The site on this target, a lysozyme inhibitor LprI N-terminal domain-containing protein from the Rhizobium/Agrobacterium group, mixes greasy and charged side chains on a largely helical surface. A nanobody must cover the former without stranding the latter away from water. The structures here are models, so every effect on binding is a prediction.

Target: MTSKLAAILLSGTLATTLLAPNLATPAAAASFDCERTDLAPDEKVICDTRVLNDADVKMVTTFDILTSLLAMGNRDKLREEQSAWLKKRQACGGDAACLTGAYEERMKQLNEAYEGLSRPL

Starting nanobody: DVQLVESGGGVVQPGGSLRLSCVASGYTFIAFLVGWYRQAPGKEREKVAHIDVFDKTNYADSAKGRFTISRDESKNTVYLQMNSLRPEDTAAYYCRALYGVKLTEYWGQGTLVTVSS

Predicted complex (target, then binder):
Amino acid sequence: MTSKLAAILLSGTLATTLLAPNLATPAAAASFDCERTDLAPDEKVICDTRVLNDADVKMVTTFDILTSLLAMGNRDKLREEQSAWLKKRQACGGDAACLTGAYEERMKQLNEAYEGLSRPL
Amino acid sequence: DVQLVESGGGVVQPGGSLRLSCVASGYTFIAFLVGWYRQAPGKEREKVAHIDVFDKTNYADSAKGRFTISRDESKNTVYLQMNSLRPEDTAAYYCRALYGVKLTEYWGQGTLVTVSS
């Protein structure tokens, strides 16, 4: 049968371009894809609240910069702290005040890692 | 790409005040570091002040106690409040910012400050 030609039409898997767009869009607004249908309660509030979305972008950008500047041991420590912090953020659920406090705490932790780095910018 | 536009320069008498603004466009991310630099005629460009992503400030000795750097993230704007201006503060003032994971350096075109009677 001509389903091999349908594989060309199954460039309608180009319709699965749904899979591609998520890589282009979410990085601009938050560290995760805000267009997902399976957002956790904390993620939904972050996506819906400009101040929290901005805080997330600020935090992730800062984290990425610091991981590029730190030596291997300190970089691994920073990543472990990020994972632990993420669990704390998730525990806030949809509580915006809790989430605000979580981002403030993480920025303090990132600042401490930055202060340990003796490098003129 | 990032564009930095300075404003707020002008002519002022000694003892006067000016507020400089540096407005960033072209990125949605906060700068890791934003600073003010100045260059007087015949002199090397020198740092005046900077503010980092943690809101920590640093001032050159010549600026301490007279100048204040601040940031309004909602406007993508960094300010330099200059008080008690002196003739030696006469210079072109430039905004410098570091953006992105590579800490790419951007400069504005400058704004002229003239302090004279």

Numbering runs sequentially along each chain. Every substitution is in the binder, and each mutant is made from and compared with the incumbent, the best design so far.

## Mutant 1: I30F

The I30F variant is predicted to bind more strongly. In CDR1, I30 rests against target K58, whereas the larger phenylalanine also reaches V57, plausibly covering more nonpolar surface. Elsewhere, binder R96 gains a hydrogen bond to the backbone of target L121, and binder V101 meets target D64. This mutant becomes the incumbent.

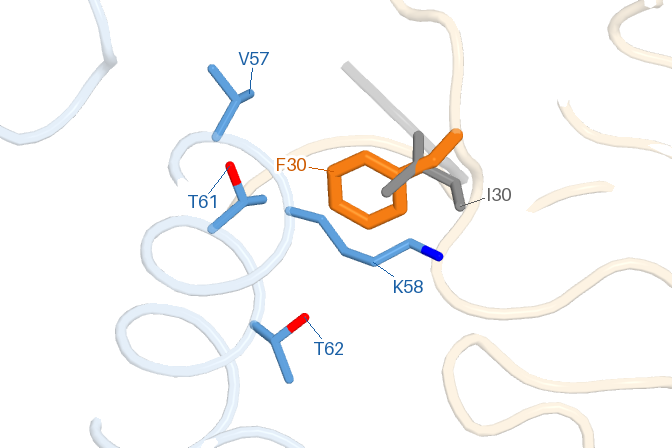
I30F beside target V57, K58, T61 and T62, with the old side chain gray, the new one orange and the target's residues blue. Dashes in these pictures mark polar contacts in a single prediction; the text follows the consensus of the predictions, so the two can differ.

## Mutant 2: F54L

F54L is predicted to make the nanobody bind far worse. In CDR2, F54 lies against target T62, M107, L110, N111 and Y114. With leucine, no reliable complex emerges, suggesting that the loop, as it stands, depends on the larger ring. The incumbent stays.

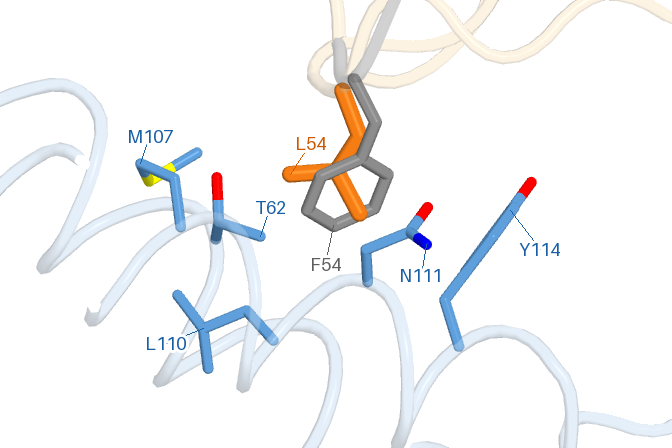
F54L with target T62, M107, L110, N111 and Y114.

## Mutant 3: F32I/L103N

If the binder takes on F32I/L103N, engagement is expected to be severely impaired. F32 in CDR1 contacts target I65, Y114 and L121, while L103 in CDR3 contacts I65, L69 and L121. The mutant finds no convincing placement and is dropped. Either losing the ring or putting an amide on this greasy patch could be responsible.

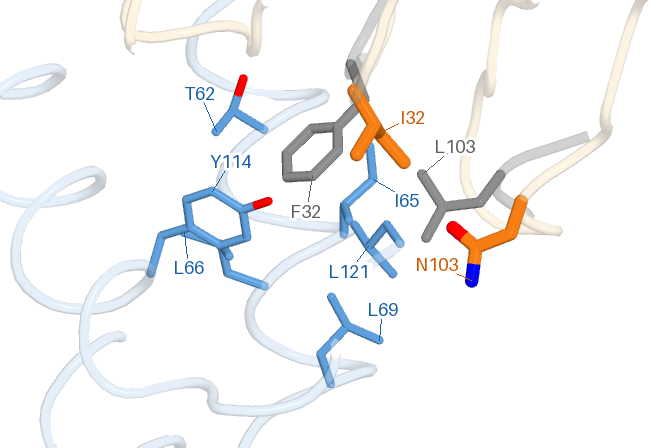
F32I/L103N laid onto the earlier pose, near target I65, L69, Y114 and L121.

## Mutant 4: F54S/V101T

The F54S/V101T variant is predicted to bind much less strongly. Serine offers little to the nonpolar patch around target M107 and L110, and threonine adds polarity where CDR3's V101 touches target D64. With no trustworthy model of the complex, the effects cannot be separated. Neither substitution is kept.

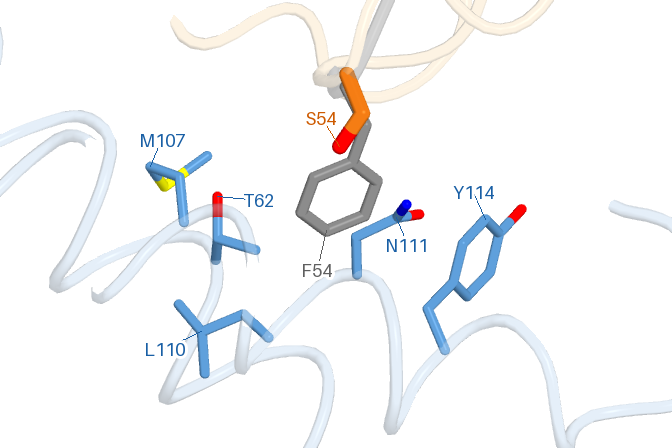
F54S laid onto the earlier pose, near target M107, L110 and Y114.

## Mutant 5: F30N/V101Y

With F30N/V101Y, the nanobody is expected to bind far worse. Asparagine removes the ring covering target V57 and K58, while tyrosine adds bulk beside target D64. Lost burial or crowding might explain why the binding arrangement becomes uncertain. The incumbent stands.

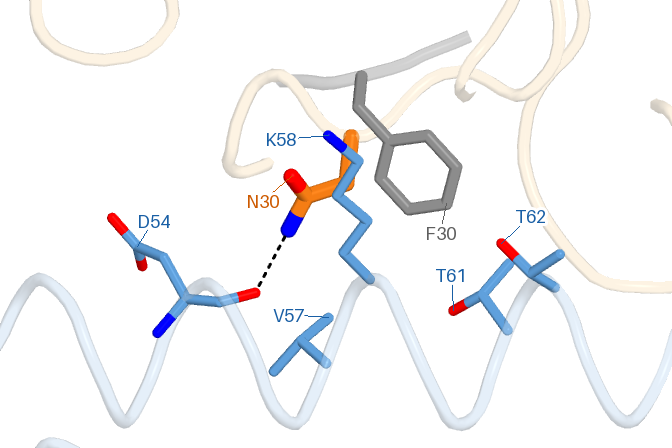
F30N with target D54, V57, K58, T61 and T62.

## Mutant 6: L33E

L33E may well impair engagement, though the prediction carries some doubt. CDR1's L33 leans on L121, the target's last residue. Glutamate gives up that contact and only grazes target R119, and binder R96 loses its hydrogen bond to L121. A nearby opposite charge seems poor compensation, so leucine stays.

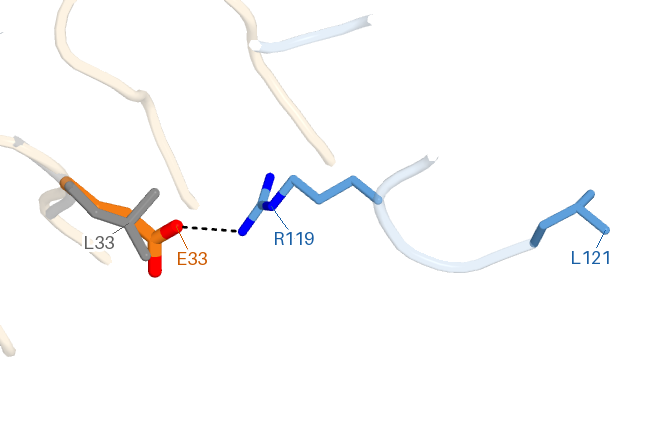
L33E with target R119 and L121.

## Mutant 7: V101L

The V101L variant is predicted to bind about as strongly as the incumbent. Both side chains sit against target D64, and the extra carbon apparently finds nothing useful to cover. Valine is retained.

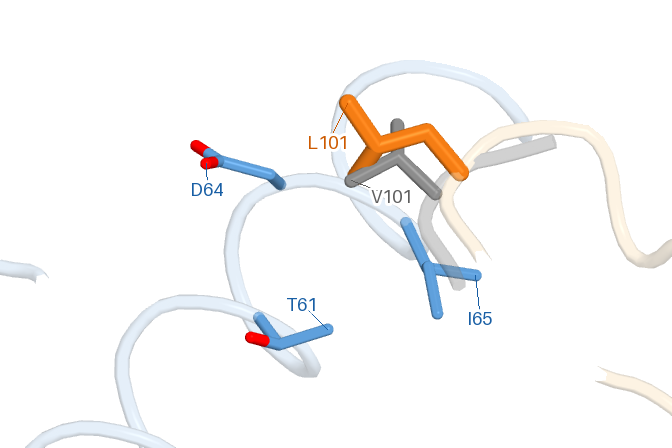
V101L with target T61, D64 and I65.

## Mutant 8: F30Y/F54S

F30Y/F54S is predicted to make binding far worse, and no dependable complex forms in the model. Tyrosine preserves the ring that faced target V57 and K58, but serine strips away the one that faced M107 and L110. Having now appeared in two poor mutants, F54S is the likelier cause, although it is never tested alone. The incumbent remains.

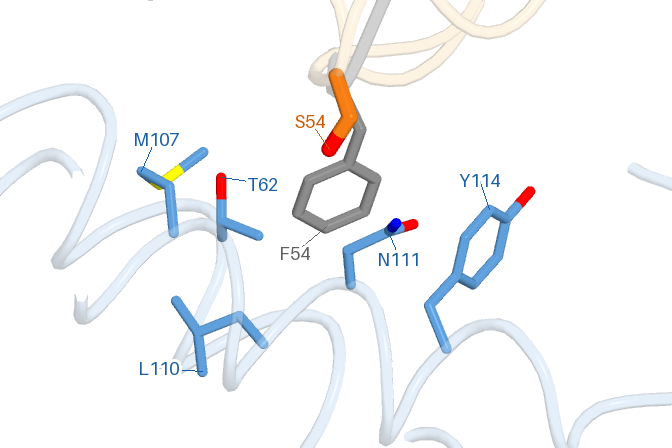
F54S laid onto the earlier pose, beside target T62, M107, L110, N111 and Y114.

## Mutant 9: D52N/V53I

With D52N/V53I, engagement is expected to be enhanced. Both positions are in CDR2. Like the aspartate before it, N52 only brushes target Y114. I53 keeps valine's contact with target K58 and adds a backbone hydrogen bond to it. Meanwhile, binder K56 loses its salt bridge with target E115, and binder R96 its hydrogen bond to target L121.

Removing a charge at the interface or seating the loop better could outweigh those losses, but the contacts do not settle it. Both substitutions enter the incumbent.

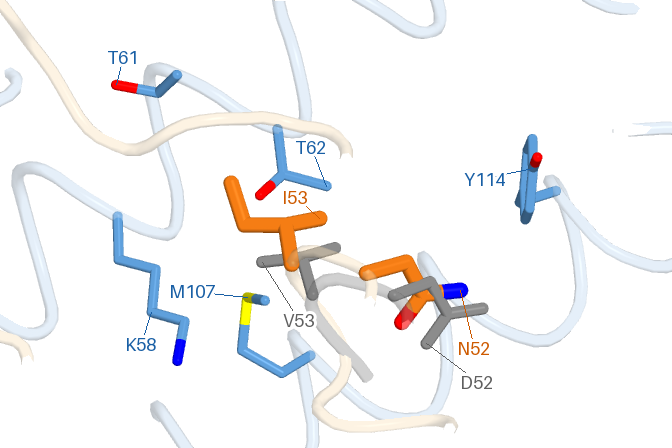
D52N/V53I with target K58, T61, T62, M107 and Y114.

## Mutant 10: F54L/K102D

The F54L/K102D variant is predicted to bind more strongly. L54 keeps the ring's contacts with target T62, M107, L110 and N111, trades Y114 for K58, and makes a backbone hydrogen bond to N111. Binder N52 now hydrogen-bonds to N111 and rests on Y114, while binder F32 reaches T62. Binder I53 loses its hydrogen bond to target K58, and binder V101 its links to target D64 and S68. CDR3 position 102 has no persistent contact before or after.

This mutant becomes the incumbent, although F54L alone fared badly in mutant 2. Perhaps N52 and I53 let the loop settle around leucine, or D102 acts indirectly. A substitution's value can depend on its background.

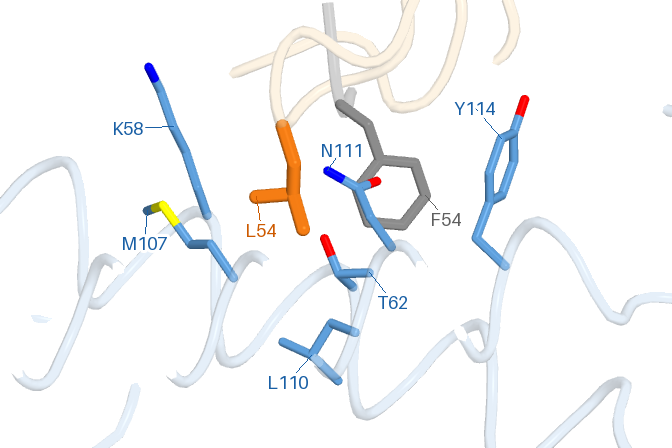
F54L with target K58, T62, M107, L110, N111 and Y114.

## Mutant 11: L33M/N52F

L33M/N52F is expected to make the nanobody bind far worse. Methionine fails to hold leucine's contact with target L121. F52 still touches target Y114, but cannot supply the amide's hydrogen bond to N111, and binder K56 also loses Y114. Either substitution could be costly, and neither is kept.

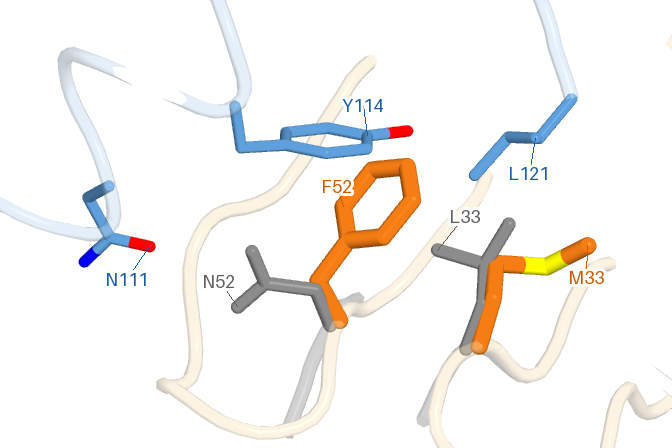
L33M/N52F with target N111, Y114 and L121.

## Mutant 12: F30E/I53Q

If the binder takes on F30E/I53Q, engagement is predicted to suffer greatly. In the incumbent, F30 covers target D54, V57 and K58, and I53 covers K58 and T61. The polar replacements yield no credible complex. Glutamate might pair with K58, but it sacrifices nonpolar surface and could repel target D54. The incumbent is unchanged.

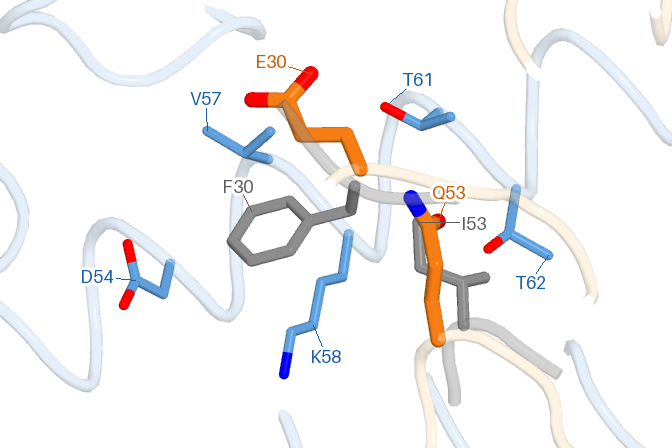
F30E/I53Q laid onto the earlier pose, near target D54, V57, K58 and T61.

## Mutant 13: I53L/K56E

The I53L/K56E variant is expected to bind much less strongly. L53 preserves the contacts with target K58 and T61. CDR2's K56, whose salt bridge with target E115 is back in the incumbent, gives way to a glutamate that faces a like charge and misses Y114. Binder F30 also loses target D54. Repulsion is the simplest reading, though I53L may contribute. Both are discarded.

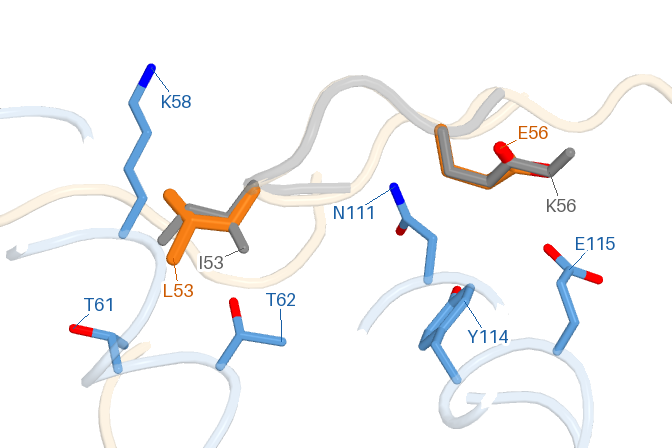
I53L/K56E with target K58, T61, N111, Y114 and E115.

## Mutant 14: F32V

F32V is predicted to make binding worse. Phenylalanine spans target T62, I65, Y114 and L121, whereas valine reaches only I65. Binder N52 and K56 also lose contact with Y114, and K56 no longer lies against E115. The ring thus appears both to fill space and to help seat CDR2, and it stays.

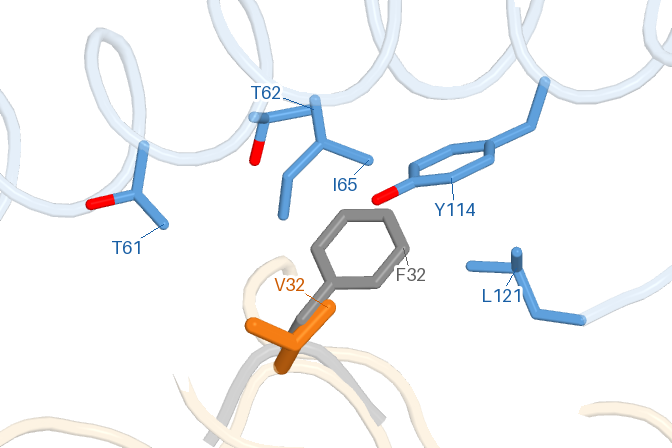
F32V with target T61, T62, I65, Y114 and L121.

## Mutant 15: F32W/G100R

With F32W/G100R, engagement is expected to be badly impaired. Tryptophan enlarges the ring between target I65 and Y114, and arginine puts a long, charged side chain where CDR3's G100 skims I65. Either could crowd the interface, and the model cannot place the mutant with confidence. The incumbent holds.

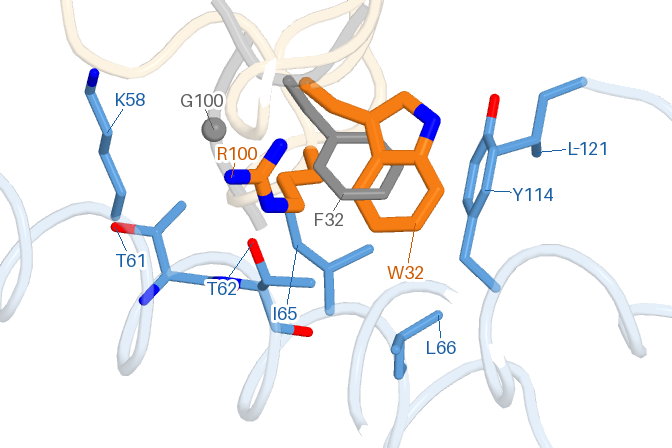
F32W/G100R laid onto the earlier pose, near target I65, Y114 and L121.

## Mutant 16: F32W/I53T

The F32W/I53T variant is predicted to bind far less strongly, and again no reliable complex emerges. Threonine offers less nonpolar surface to target K58 and T61. The recurrence of F32W hints that tryptophan is too large for the space by target I65 and Y114, though it is never isolated. Neither substitution is kept.

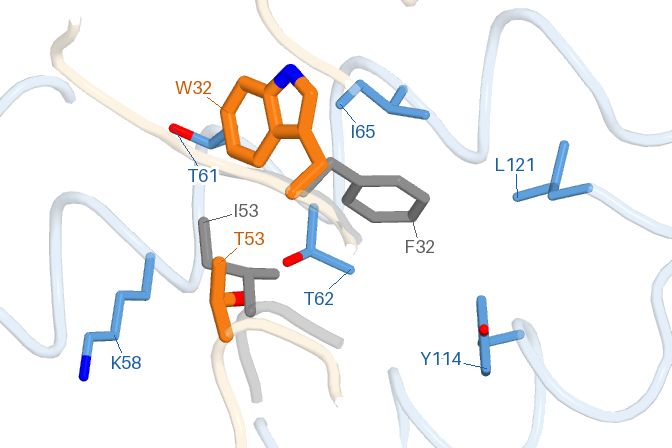
F32W/I53T laid onto the earlier pose, near target K58, T61, I65 and Y114.

## What the target asks of a binder

The best design is mutant 10, carrying I30F/D52N/V53I/F54L/K102D. Its interface is modeled with confidence, and it is predicted to bind far better than the starting nanobody.

Final nanobody: DVQLVESGGGVVQPGGSLRLSCVASGYTFFAFLVGWYRQAPGKEREKVAHINILDKTNYADSAKGRFTISRDESKNTVYLQMNSLRPEDTAAYYCRALYGVDLTEYWGQGTLVTVSS

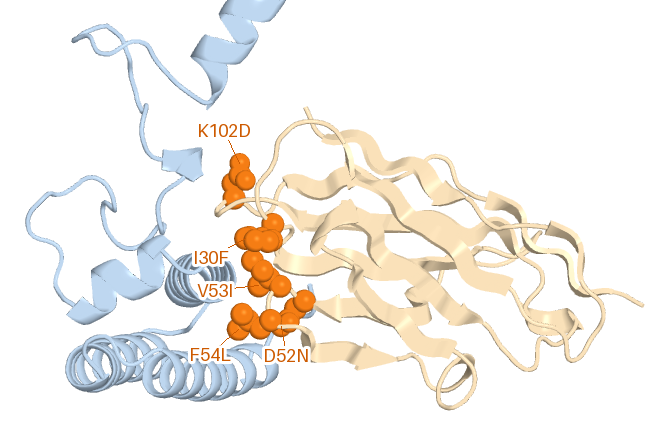
The final complex, with the target pale blue, the binder pale orange and the side chains that differ from the start as orange spheres.

The predictions favor a nonpolar core, with binder F30 over target V57 and K58, and binder F32 spanning target T62, I65, Y114 and L121. Binder leucines at 33 and 103 cover target L121 and I65/L69, respectively. In CDR2, the models favor isoleucine at 53 against target K58 and T61, and a sizable hydrophobe at 54 against target M107 and L110. Leucine serves there only in the company of N52, I53 and D102.

Around that core, the favored design matches polar partners: binder N52 with target N111, binder K56 with target E115, and framework E73 with target K58. Binder position 101 accepts valine or leucine.

The predictions argue against shrinking F32 and, on the less direct evidence of paired substitutions, against tryptophan at 32, small or polar replacements in the core, and a negative charge facing target E115.